# Editing a nanobody against a TOBE domain-containing protein

The target is a TOBE domain-containing protein from Thalassospira.

Target sequence: MNIFELEGDFVSLRDRLQLPADAQYCGIRPDSFDIIPEGNGILLVTVQLVEYLGNACLIHAKIEGHDRIIIEQPVDTQLKTGSTISLSVNSAQINVFAKDGSRIS

Starting nanobody, numbered sequentially along the chain: QVQLQESGGGLVQAGGSLRLSCAVSGSISSILFLDWYRQAPGKQRELVASLSIGGNTDYADSVKGRFTITRDNAKNTVYLQMNSLKPEDTAVYYCHAYQRVSRAYYRYADYWGQGTQVTVSS

Computed backbone of the complex, before any changes:
Amino acid sequence: MNIFELEGDFVSLRDRLQLPADAQYCGIRPDSFDIIPEGNGILLVTVQLVEYLGNACLIHAKIEGHDRIIIEQPVDTQLKTGSTISLSVNSAQINVFAKDGSRIS
Amino acid sequence: QVQLQESGGGLVQAGGSLRLSCAVSGSISSILFLDWYRQAPGKQRELVASLSIGGNTDYADSVKGRFTITRDNAKNTVYLQMNSLKPEDTAVYYCHAYQRVSRAYYRYADYWGQGTQVTVSS
């Protein structure tokens, strides 16, 4: 699961995802992301490596100010290393945590 | 298990150059990324340079054009060439390996070297 601290570079995610005001972390599973047209996503990431795992591909992507994230997509997804992709996620698929690490939603 | 041993740190004047080395040993198959991180006092550790299993490189914006990551497969060694050094580059530099442990379960392991100090005087 990809974990984001809602401070610094990611503070705006709280508002854009309509998360509770006491949200300090959010977790997004690799399979919860959708790739959408540039300019419309919550995250802009650069593809560093695509792993093919038989029935899916795992995209390892760079985002400034964060560890590499993992995005899972169908095996027929065609992405080039070095390309920039825009990501969206349904807020119902986001795991939300308070500052003490307790789960909010 | 992967073992990482950094070397080549030291004191250098601003504008100078330094080359860091990281010897990589152990079970080195399935290493997806070999990286250099750095940590300055009171700051979070940051990714500086990355080399993927496919040979692609990537760099933090602050070092782009000045630092170069390379690998010598015969010696199992990764290098960081640091040119045009600035006082802001002063940090402990860590070699890092990111390895896929199990293909079926999203299992990855992080391995860290002990770190090597780089100090850039003004």
């Amino acid at each position: 699961m990809n974990i984001f601290e809602l401070e610094g570079d990611f503070v705006s995610l709280r508002d854009r995802l309509q998360l509770p005001a006491d949200a300090q972390y959010c977790g997004i599973r690799p399979d919860s992301f959708d790739i959408i047209p540039e300019g419309n996503g919550i995250l802009l990431v650069t593809v560093q490596l695509v792993e093919y795992l038989g029935n899916a591909c795992l995209i390892h992507a760079k985002i400034e100010g964060h560890d590499r994230i993992i995005i899972e997509q169908p095996v027929d997804t065609q992405l080039k290393t070095g390309s920039t992709i825009s990501l969206s996620v349904n807020s119902a698929q986001i795991n939300v945590f308070a500052k003490d690490g307790s789960r909010i939603s | 298990q992967v073992q990482l041993q950094e070397s080549g740190g030291g004191l250098v004047q601003a504008g100078g150059s330094l080359r860091l080395s990281c010897a990589v040993s152990g079970s080195i198959s399935s290493i997806l990324f070999l990286d250099w991180y750095r940590q300055a006092p009171g700051k979070q550790r940051e990714l500086v340079a990355s080399l993927s299993i496919g040979g692609n490189t990537d760099y933090a914006d602050s070092v782009k054009g000045r630092f170069t990551i390379t690998r010598d497969n015969a010696k199992n060694t990764v290098y960081l060439q640091m040119n045009s050094l600035k006082p802001e580059d002063t940090a402990v530099y860590y070699c890092h390996a990111y390895q896929r442990v199990s293909r079926a379960y999203y299992r990855y392991a992080d391995y860290w070297g002990q770190g090597t100090q780089v100090t850039v005087s003004s």

All structures here are modeled, and every statement about binding is a prediction drawn from those models, not a measurement.

## The binder's CDR1 and CDR3

The first mutant combines Asp35Glu, Arg100Ala and Tyr108Gly. Asp35 forms a salt bridge with target Arg68, Arg100 forms one with target Glu51, and Tyr108 hydrogen-bonds to that glutamate while resting on target His60 and Ile70. Predicted affinity falls sharply. No reliable pose emerges, plausibly because both side chains that engage Glu51 through polar bonds are gone.

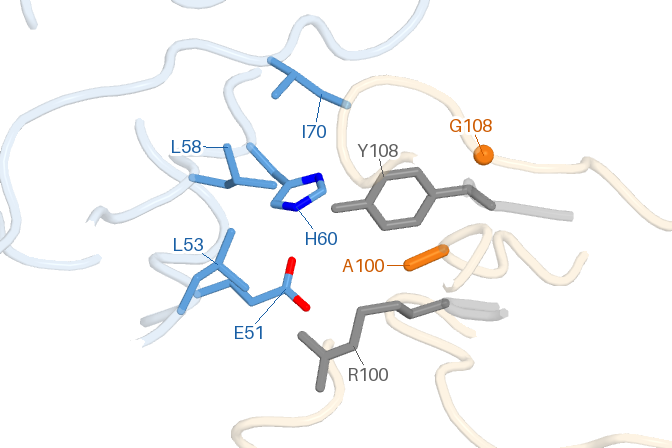
Tyr108Gly and Arg100Ala near target Glu51, His60 and Ile70, with old side chains gray, new ones orange and target residues blue. Each close-up shows one of several predicted models, with close polar atoms joined by dashes; some don't hold up in repeat predictions, and the text doesn't count them.

Asp35Arg, Arg100Tyr and Tyr108Gln change the same partners of target Arg68 and Glu51. The set is predicted to destabilize the complex severely. Placement is again uncertain; Arg35 would face a like charge, and Tyr100 cannot form a salt bridge.

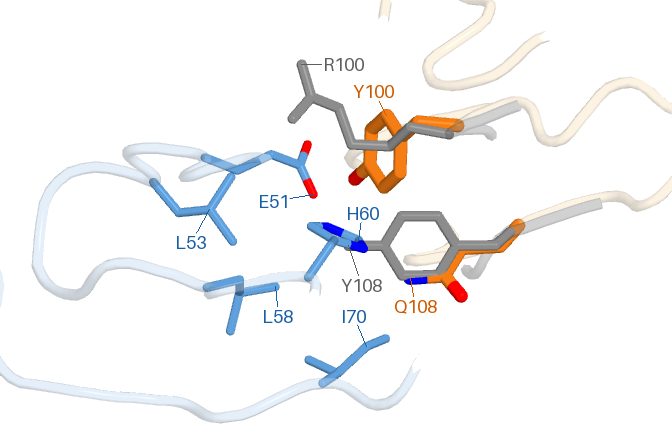
Tyr108Gln and Arg100Tyr, overlaid on the earlier pose, near target Glu51, His60 and Ile70.

Next come Tyr59Glu, Arg103Val and Tyr106Arg. Tyr59 grazes target Lys62, Arg103 has no lasting contact, and Tyr106 lies against target Leu58 and hydrogen-bonds to Glu72. Predicted affinity is much lower. With no dependable pose, the edits' roles cannot be separated.

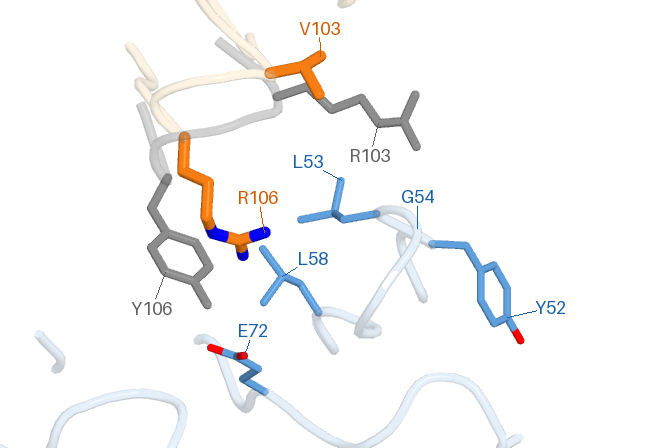
Tyr106Arg and Arg103Val, overlaid on the earlier pose, near target Leu53, Leu58 and Glu72.

Leu32Ala and Phe33Met accompany Arg103Gly, an edit away from the contacts. Leu32 covers target Leu49 and Glu51, while Phe33 nestles among target Gln48, Leu49, His60 and Arg68. The mutant is predicted to diminish binding greatly. It finds no settled pose, perhaps because CDR1 loses hydrophobic bulk.

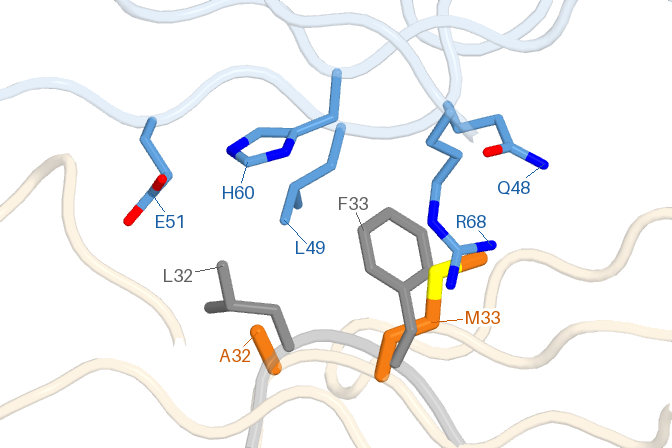
Phe33Met and Leu32Ala, overlaid on the earlier pose, near target Leu49, Glu51 and His60.

Tyr106Arg alone replaces the ring that meets target Leu58 and Glu72. Predicted affinity drops steeply. The model cannot place the binder with confidence, suggesting that this baseline depends on the tyrosine's packing or hydrogen bond.

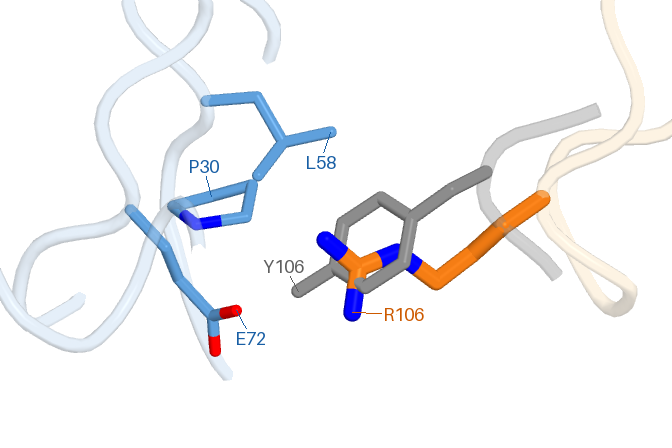
Tyr106Arg, overlaid on the earlier pose, near target Leu58 and Glu72.

## CDR2 and the neighboring loops

Phe33Ile, Ser52Lys and Tyr106Asp alter the ring beside target Leu49, a serine that brushes target Gln48, and the partner of target Glu72. Together they are predicted to destabilize the complex strongly. No trustworthy pose results; two aromatic rings are lost, and Asp106 might repel Glu72.

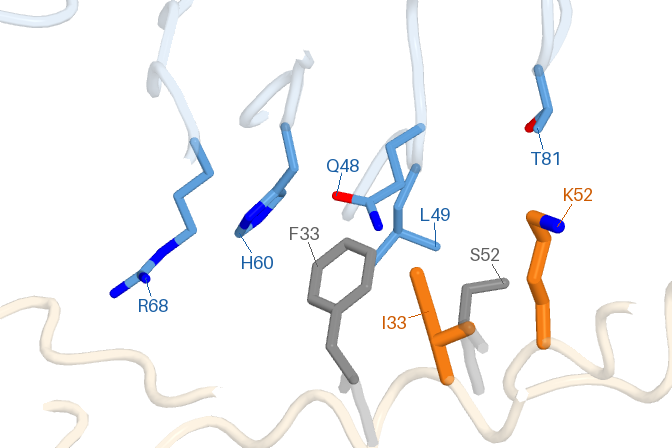
Phe33Ile and Ser52Lys near target Gln48, Leu49, His60 and Arg68.

In Ser52Asn, Arg103Ile and Arg107Glu, only the serine starts with a contact, its light touch on target Gln48. Predicted affinity rises sharply, and this mutant becomes the baseline. Asn52 hydrogen-bonds to the Gln48 backbone and leans on target Leu49, while the backbone of binder Asp61 gains a hydrogen bond to target Glu64. Ile103 and Glu107 make no persistent contacts, so the longer reach of asparagine is a likely, though unisolated, explanation.

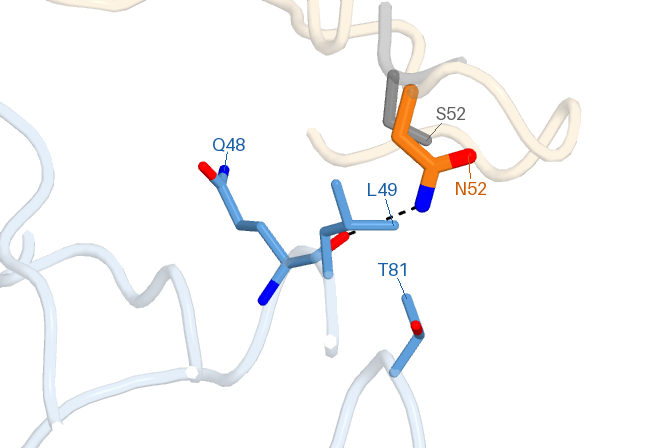
Ser52Asn near target Gln48, Leu49 and Thr81.

Phe33Trp, Asp58Trp and Tyr105Leu follow. Phe33 sits in its site by target His60, Asp58 hydrogen-bonds to target Gln48 and pairs with Lys62, and Tyr105 rests on target Leu53. Predicted affinity is far lower. The pose becomes unreliable, possibly through crowding by the tryptophans or loss of the Lys62 salt bridge.

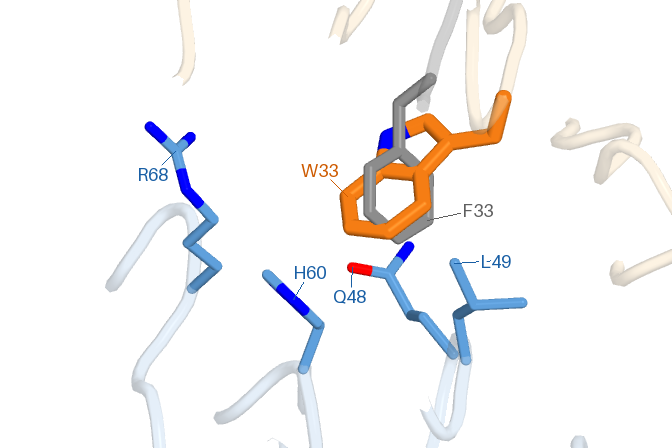
Phe33Trp near target Gln48, Leu49, His60 and Arg68.

## Around target Glu51 and His60

Leu32Thr, Tyr98Asp and Tyr108Met change the leucine on target Leu49 and Glu51, a tyrosine skimming target His60, Arg68 and Ile70, and the tyrosine bonded to Glu51. The combination is predicted to diminish binding, and the baseline stays. Asp98 gains a salt bridge to Arg68, Thr32 shifts to His60, and Met108 lies on His60 and Ile70 without bonding to Glu51. The new bridge apparently cannot offset the losses, which include CDR2 contacts with target Lys62, Arg68 and Thr81.

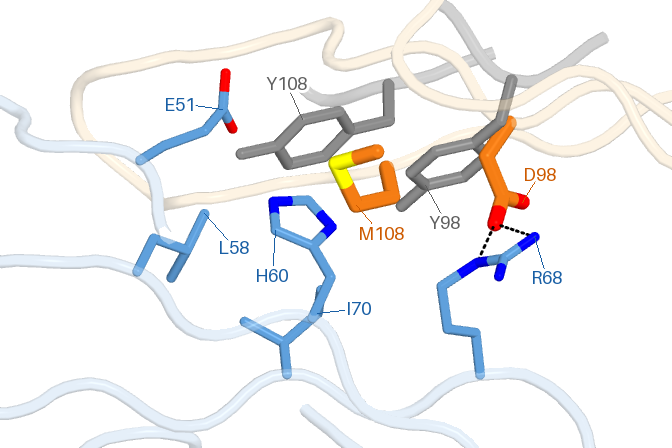
Tyr108Met and Tyr98Asp near target Glu51, His60, Arg68 and Ile70.

Arg100Thr changes only the binder's salt-bridge partner for target Glu51. Predicted affinity falls. Threonine hardly reaches the glutamate and is uncharged, so the missing ion pair is the likely cause.

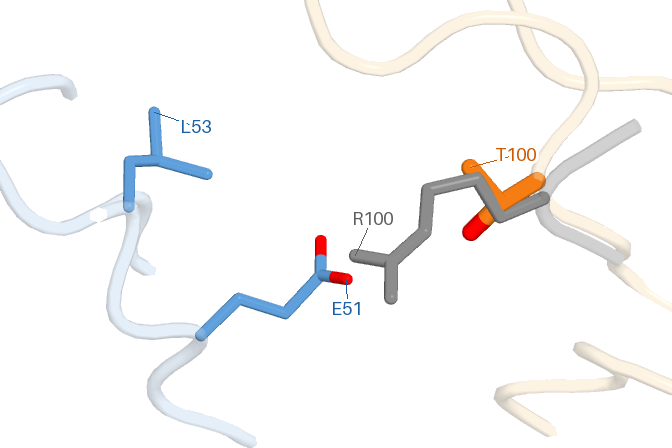
Arg100Thr near target Glu51 and Leu53.

Tyr98Phe removes the hydroxyl from the ring that skims target His60, Arg68 and Ile70. The edit is predicted to stabilize the complex and joins the baseline. Phe98 only brushes His60 and Arg68, so contacts do not explain the gain; it may spare the cost of partly burying a hydroxyl.

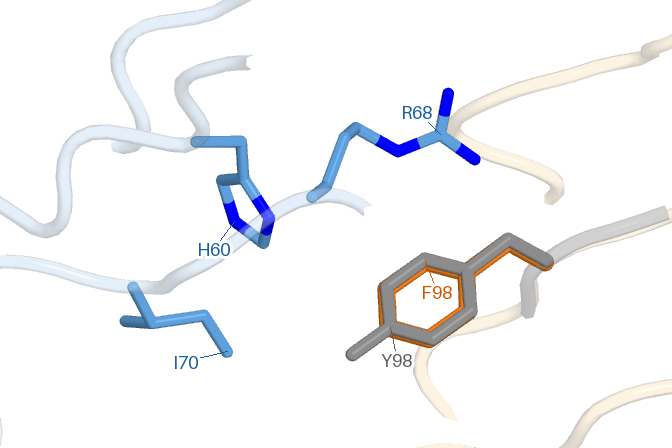
Tyr98Phe near target His60, Arg68 and Ile70.

Leu32Gly deletes the side chain lying over target Leu49 and Glu51. Predicted affinity plunges. No convincing pose remains, probably because glycine gives up hydrophobic packing and loosens CDR1.

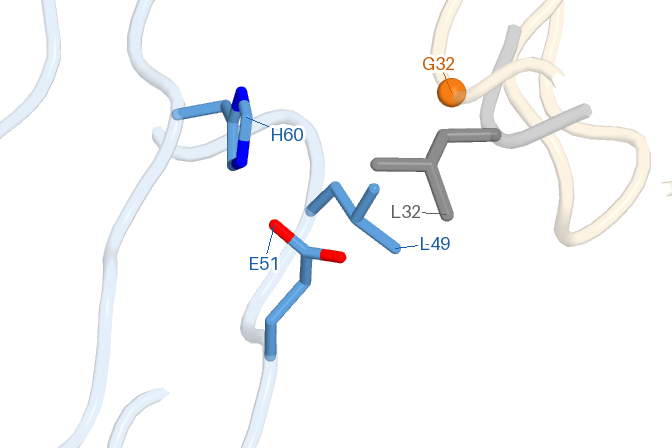
Leu32Gly near target Leu49, Glu51 and His60.

## The CDR2 and CDR3 sides of the site

Ser30Gly, Ile53Val and Tyr106Arg involve a serine with no regular contact, an isoleucine on target Leu49, and the tyrosine now meeting target Pro30, Leu58 and Glu72. Predicted affinity is essentially unchanged, so the baseline is kept. Gly30 stays clear, Val53 retains Leu49, and Arg106 forms a salt bridge with Glu72 while packing against target Leu53. Arginine is tolerated here, unlike in the starting design, so its effect seems to depend on the surrounding sequence.

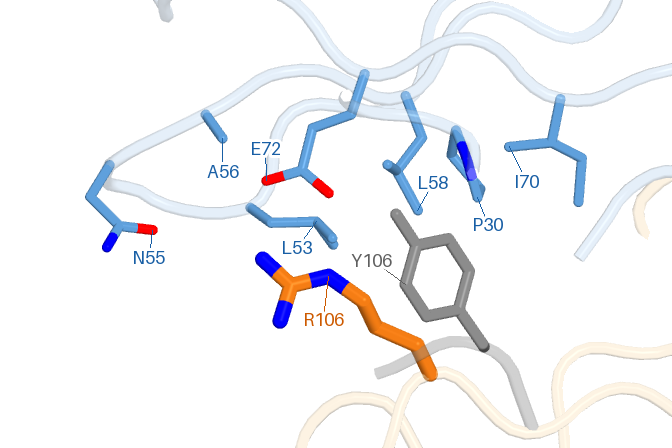
Tyr106Arg near target Pro30, Leu53, Leu58 and Glu72.

Asn52Ser and Phe98Tyr restore two starting residues, alongside Val101Ile. Asn52 holds the target's Gln48 backbone and Leu49, Phe98 grazes target His60 and Arg68, and Val101 has no consistent partner. The mutant is predicted to destabilize the complex greatly. Ser52 merely brushes Gln48, Tyr98 touches the target lightly, and Ile101 adds no contact. This supports a role for the backbone hydrogen bond, although undoing Tyr98Phe probably costs something too.

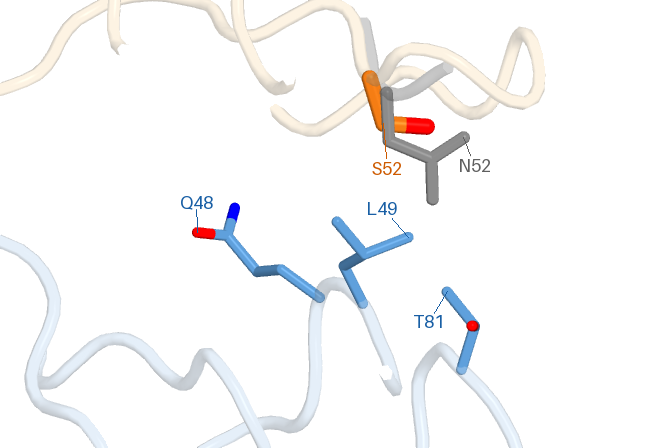
Asn52Ser near target Gln48, Leu49 and Thr81.

Ile53Gly, Asn56Asp and Phe98Trp change residues that touch target Leu49, Thr81 and, lightly, His60 and Arg68, respectively. Predicted affinity is lower. Asp56 keeps Thr81 and the larger Trp98 still only skims the surface, but Gly53 loses Leu49. Since valine preserved that contact, lost hydrophobic packing is a reasonable suspect.

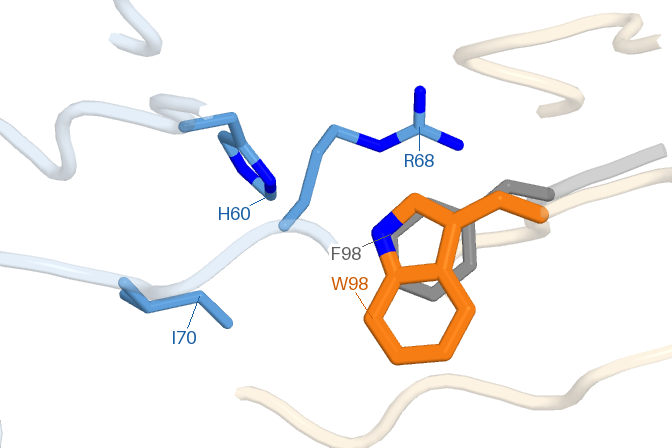
Phe98Trp near target His60, Arg68 and Ile70.

Arg100Gly removes the side chain paired with target Glu51. It is predicted to diminish binding severely. Gly100 makes no stable contact and fares worse than threonine did, perhaps because extra loop flexibility compounds the loss of charge.

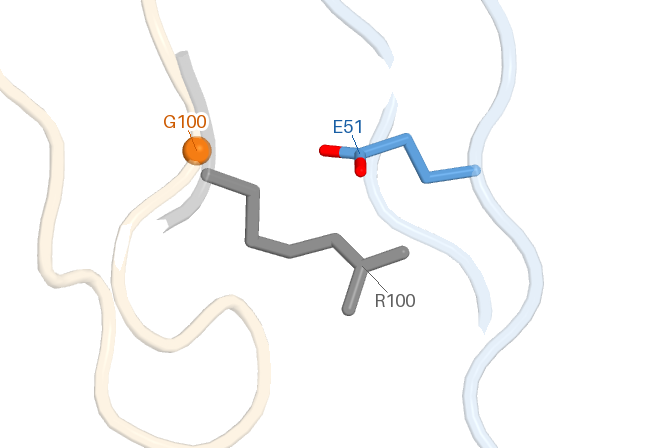
Arg100Gly near target Glu51.

Leu32Thr, Asn52Asp and Tyr105Arg replace two residues that contact target Leu49 and a tyrosine that now has no steady partner. Predicted affinity falls a long way. Thr32 and Asp52 keep only glancing contacts, the hydrogen bond to the target's Gln48 backbone disappears, and Arg105 finds no partner. Binder Ile53 and Asn56 also lose their packing. Although Phe98 settles onto target His60 and Ile70, the weakened grip around Leu49 seems to dominate.

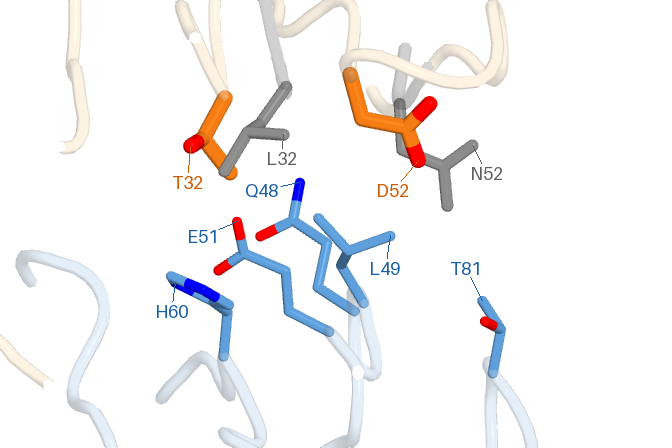
Leu32Thr and Asn52Asp near target Gln48, Leu49, Glu51 and His60.

Gly54Asp, Asn56Ile and Tyr106Arg alter a glycine with no lasting contact, the asparagine on target Thr81, and the tyrosine on target Pro30, Leu58 and Glu72. The set is predicted to boost binding and becomes the baseline. Asp54 grazes target Leu49, Ile56 rests on Thr81, and Arg106 forms a salt bridge with Glu72. Binder Ile103 now meets target Leu53, and binder Ser50 moves its hydrogen bond from target Arg68 to Gln48. More hydrophobic packing and the ion pair may both help, but no edit can be credited alone.

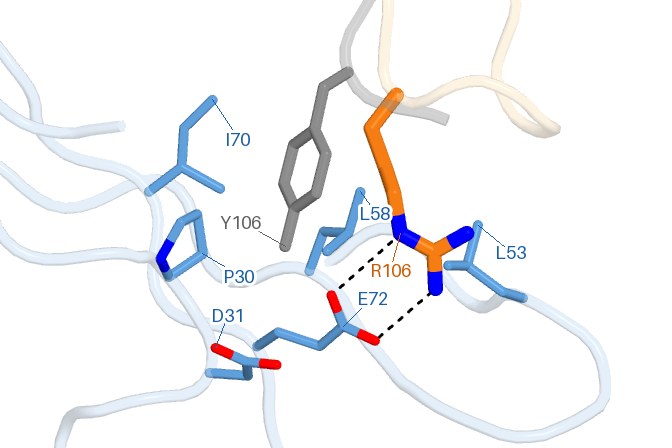
Tyr106Arg near target Leu53, Leu58 and Glu72.

Asp35Asn neutralizes the binder's partner for target Arg68 while keeping its shape. Predicted affinity is much lower. Asn35 has no enduring contact, and binder Ser50, Asp58 and Tyr59 lose hydrogen bonds to target Gln48 and Lys62. The salt bridge thus appears to help position CDR2 as well.

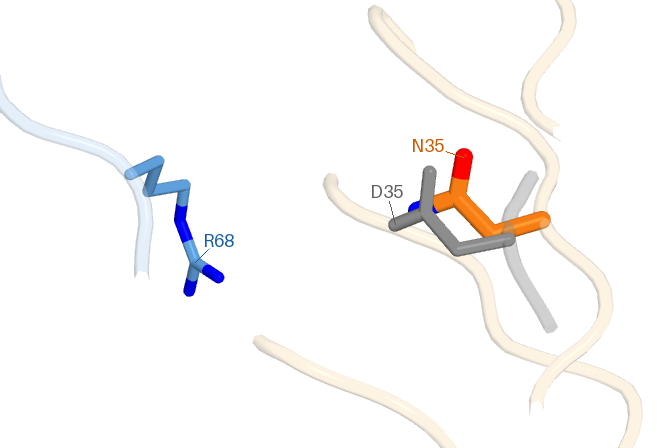
Asp35Asn near target Arg68.

## What the predictions favor

The best design carries Ser52Asn, Gly54Asp, Asn56Ile, Tyr98Phe, Arg103Ile, Tyr106Arg and Arg107Glu. Its modeled interface is confident, and its predicted affinity is far higher than the starting nanobody's.

Final sequence: QVQLQESGGGLVQAGGSLRLSCAVSGSISSILFLDWYRQAPGKQRELVASLNIDGITDYADSVKGRFTITRDNAKNTVYLQMNSLKPEDTAVYYCHAFQRVSIAYREYADYWGQGTQVTVSS

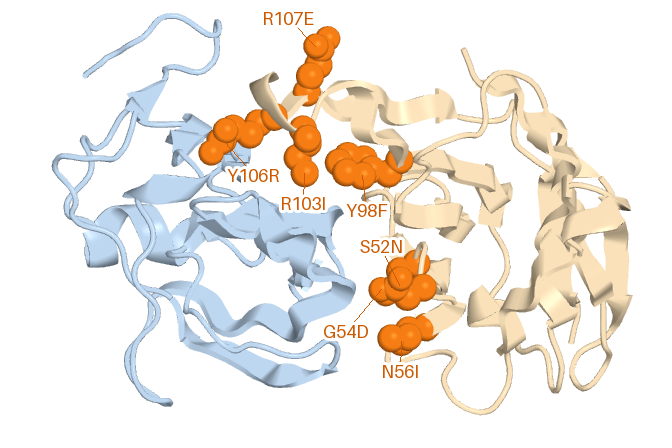
The final complex, with the target pale blue, the binder pale orange and side chains that differ from the start as orange spheres.

The predictions favor a hydrophobic center flanked by matched charges. Single edits give the clearest support to binder Asp35 against target Arg68, Arg100 against target Glu51, and Leu32 over target Leu49. At binder position 98, beside target His60, phenylalanine is preferred to tyrosine.

Combined edits suggest keeping binder Phe33 and a hydrophobic residue at 53 on target Leu49, Asn52 bonded to the target's Gln48 backbone, Asp58 paired with target Lys62, and Tyr108 on target Glu51, His60 and Ile70. Binder Ile56 and Ile103 fit against target Thr81 and Leu53. Target Glu72 accepts tyrosine or arginine from binder position 106, but arginine only in some backgrounds.

The models argue against neutralizing binder positions 35 or 100, shrinking Leu32, placing glycine where a side chain holds the target, and adding a salt bridge at the expense of established packing and hydrogen bonds.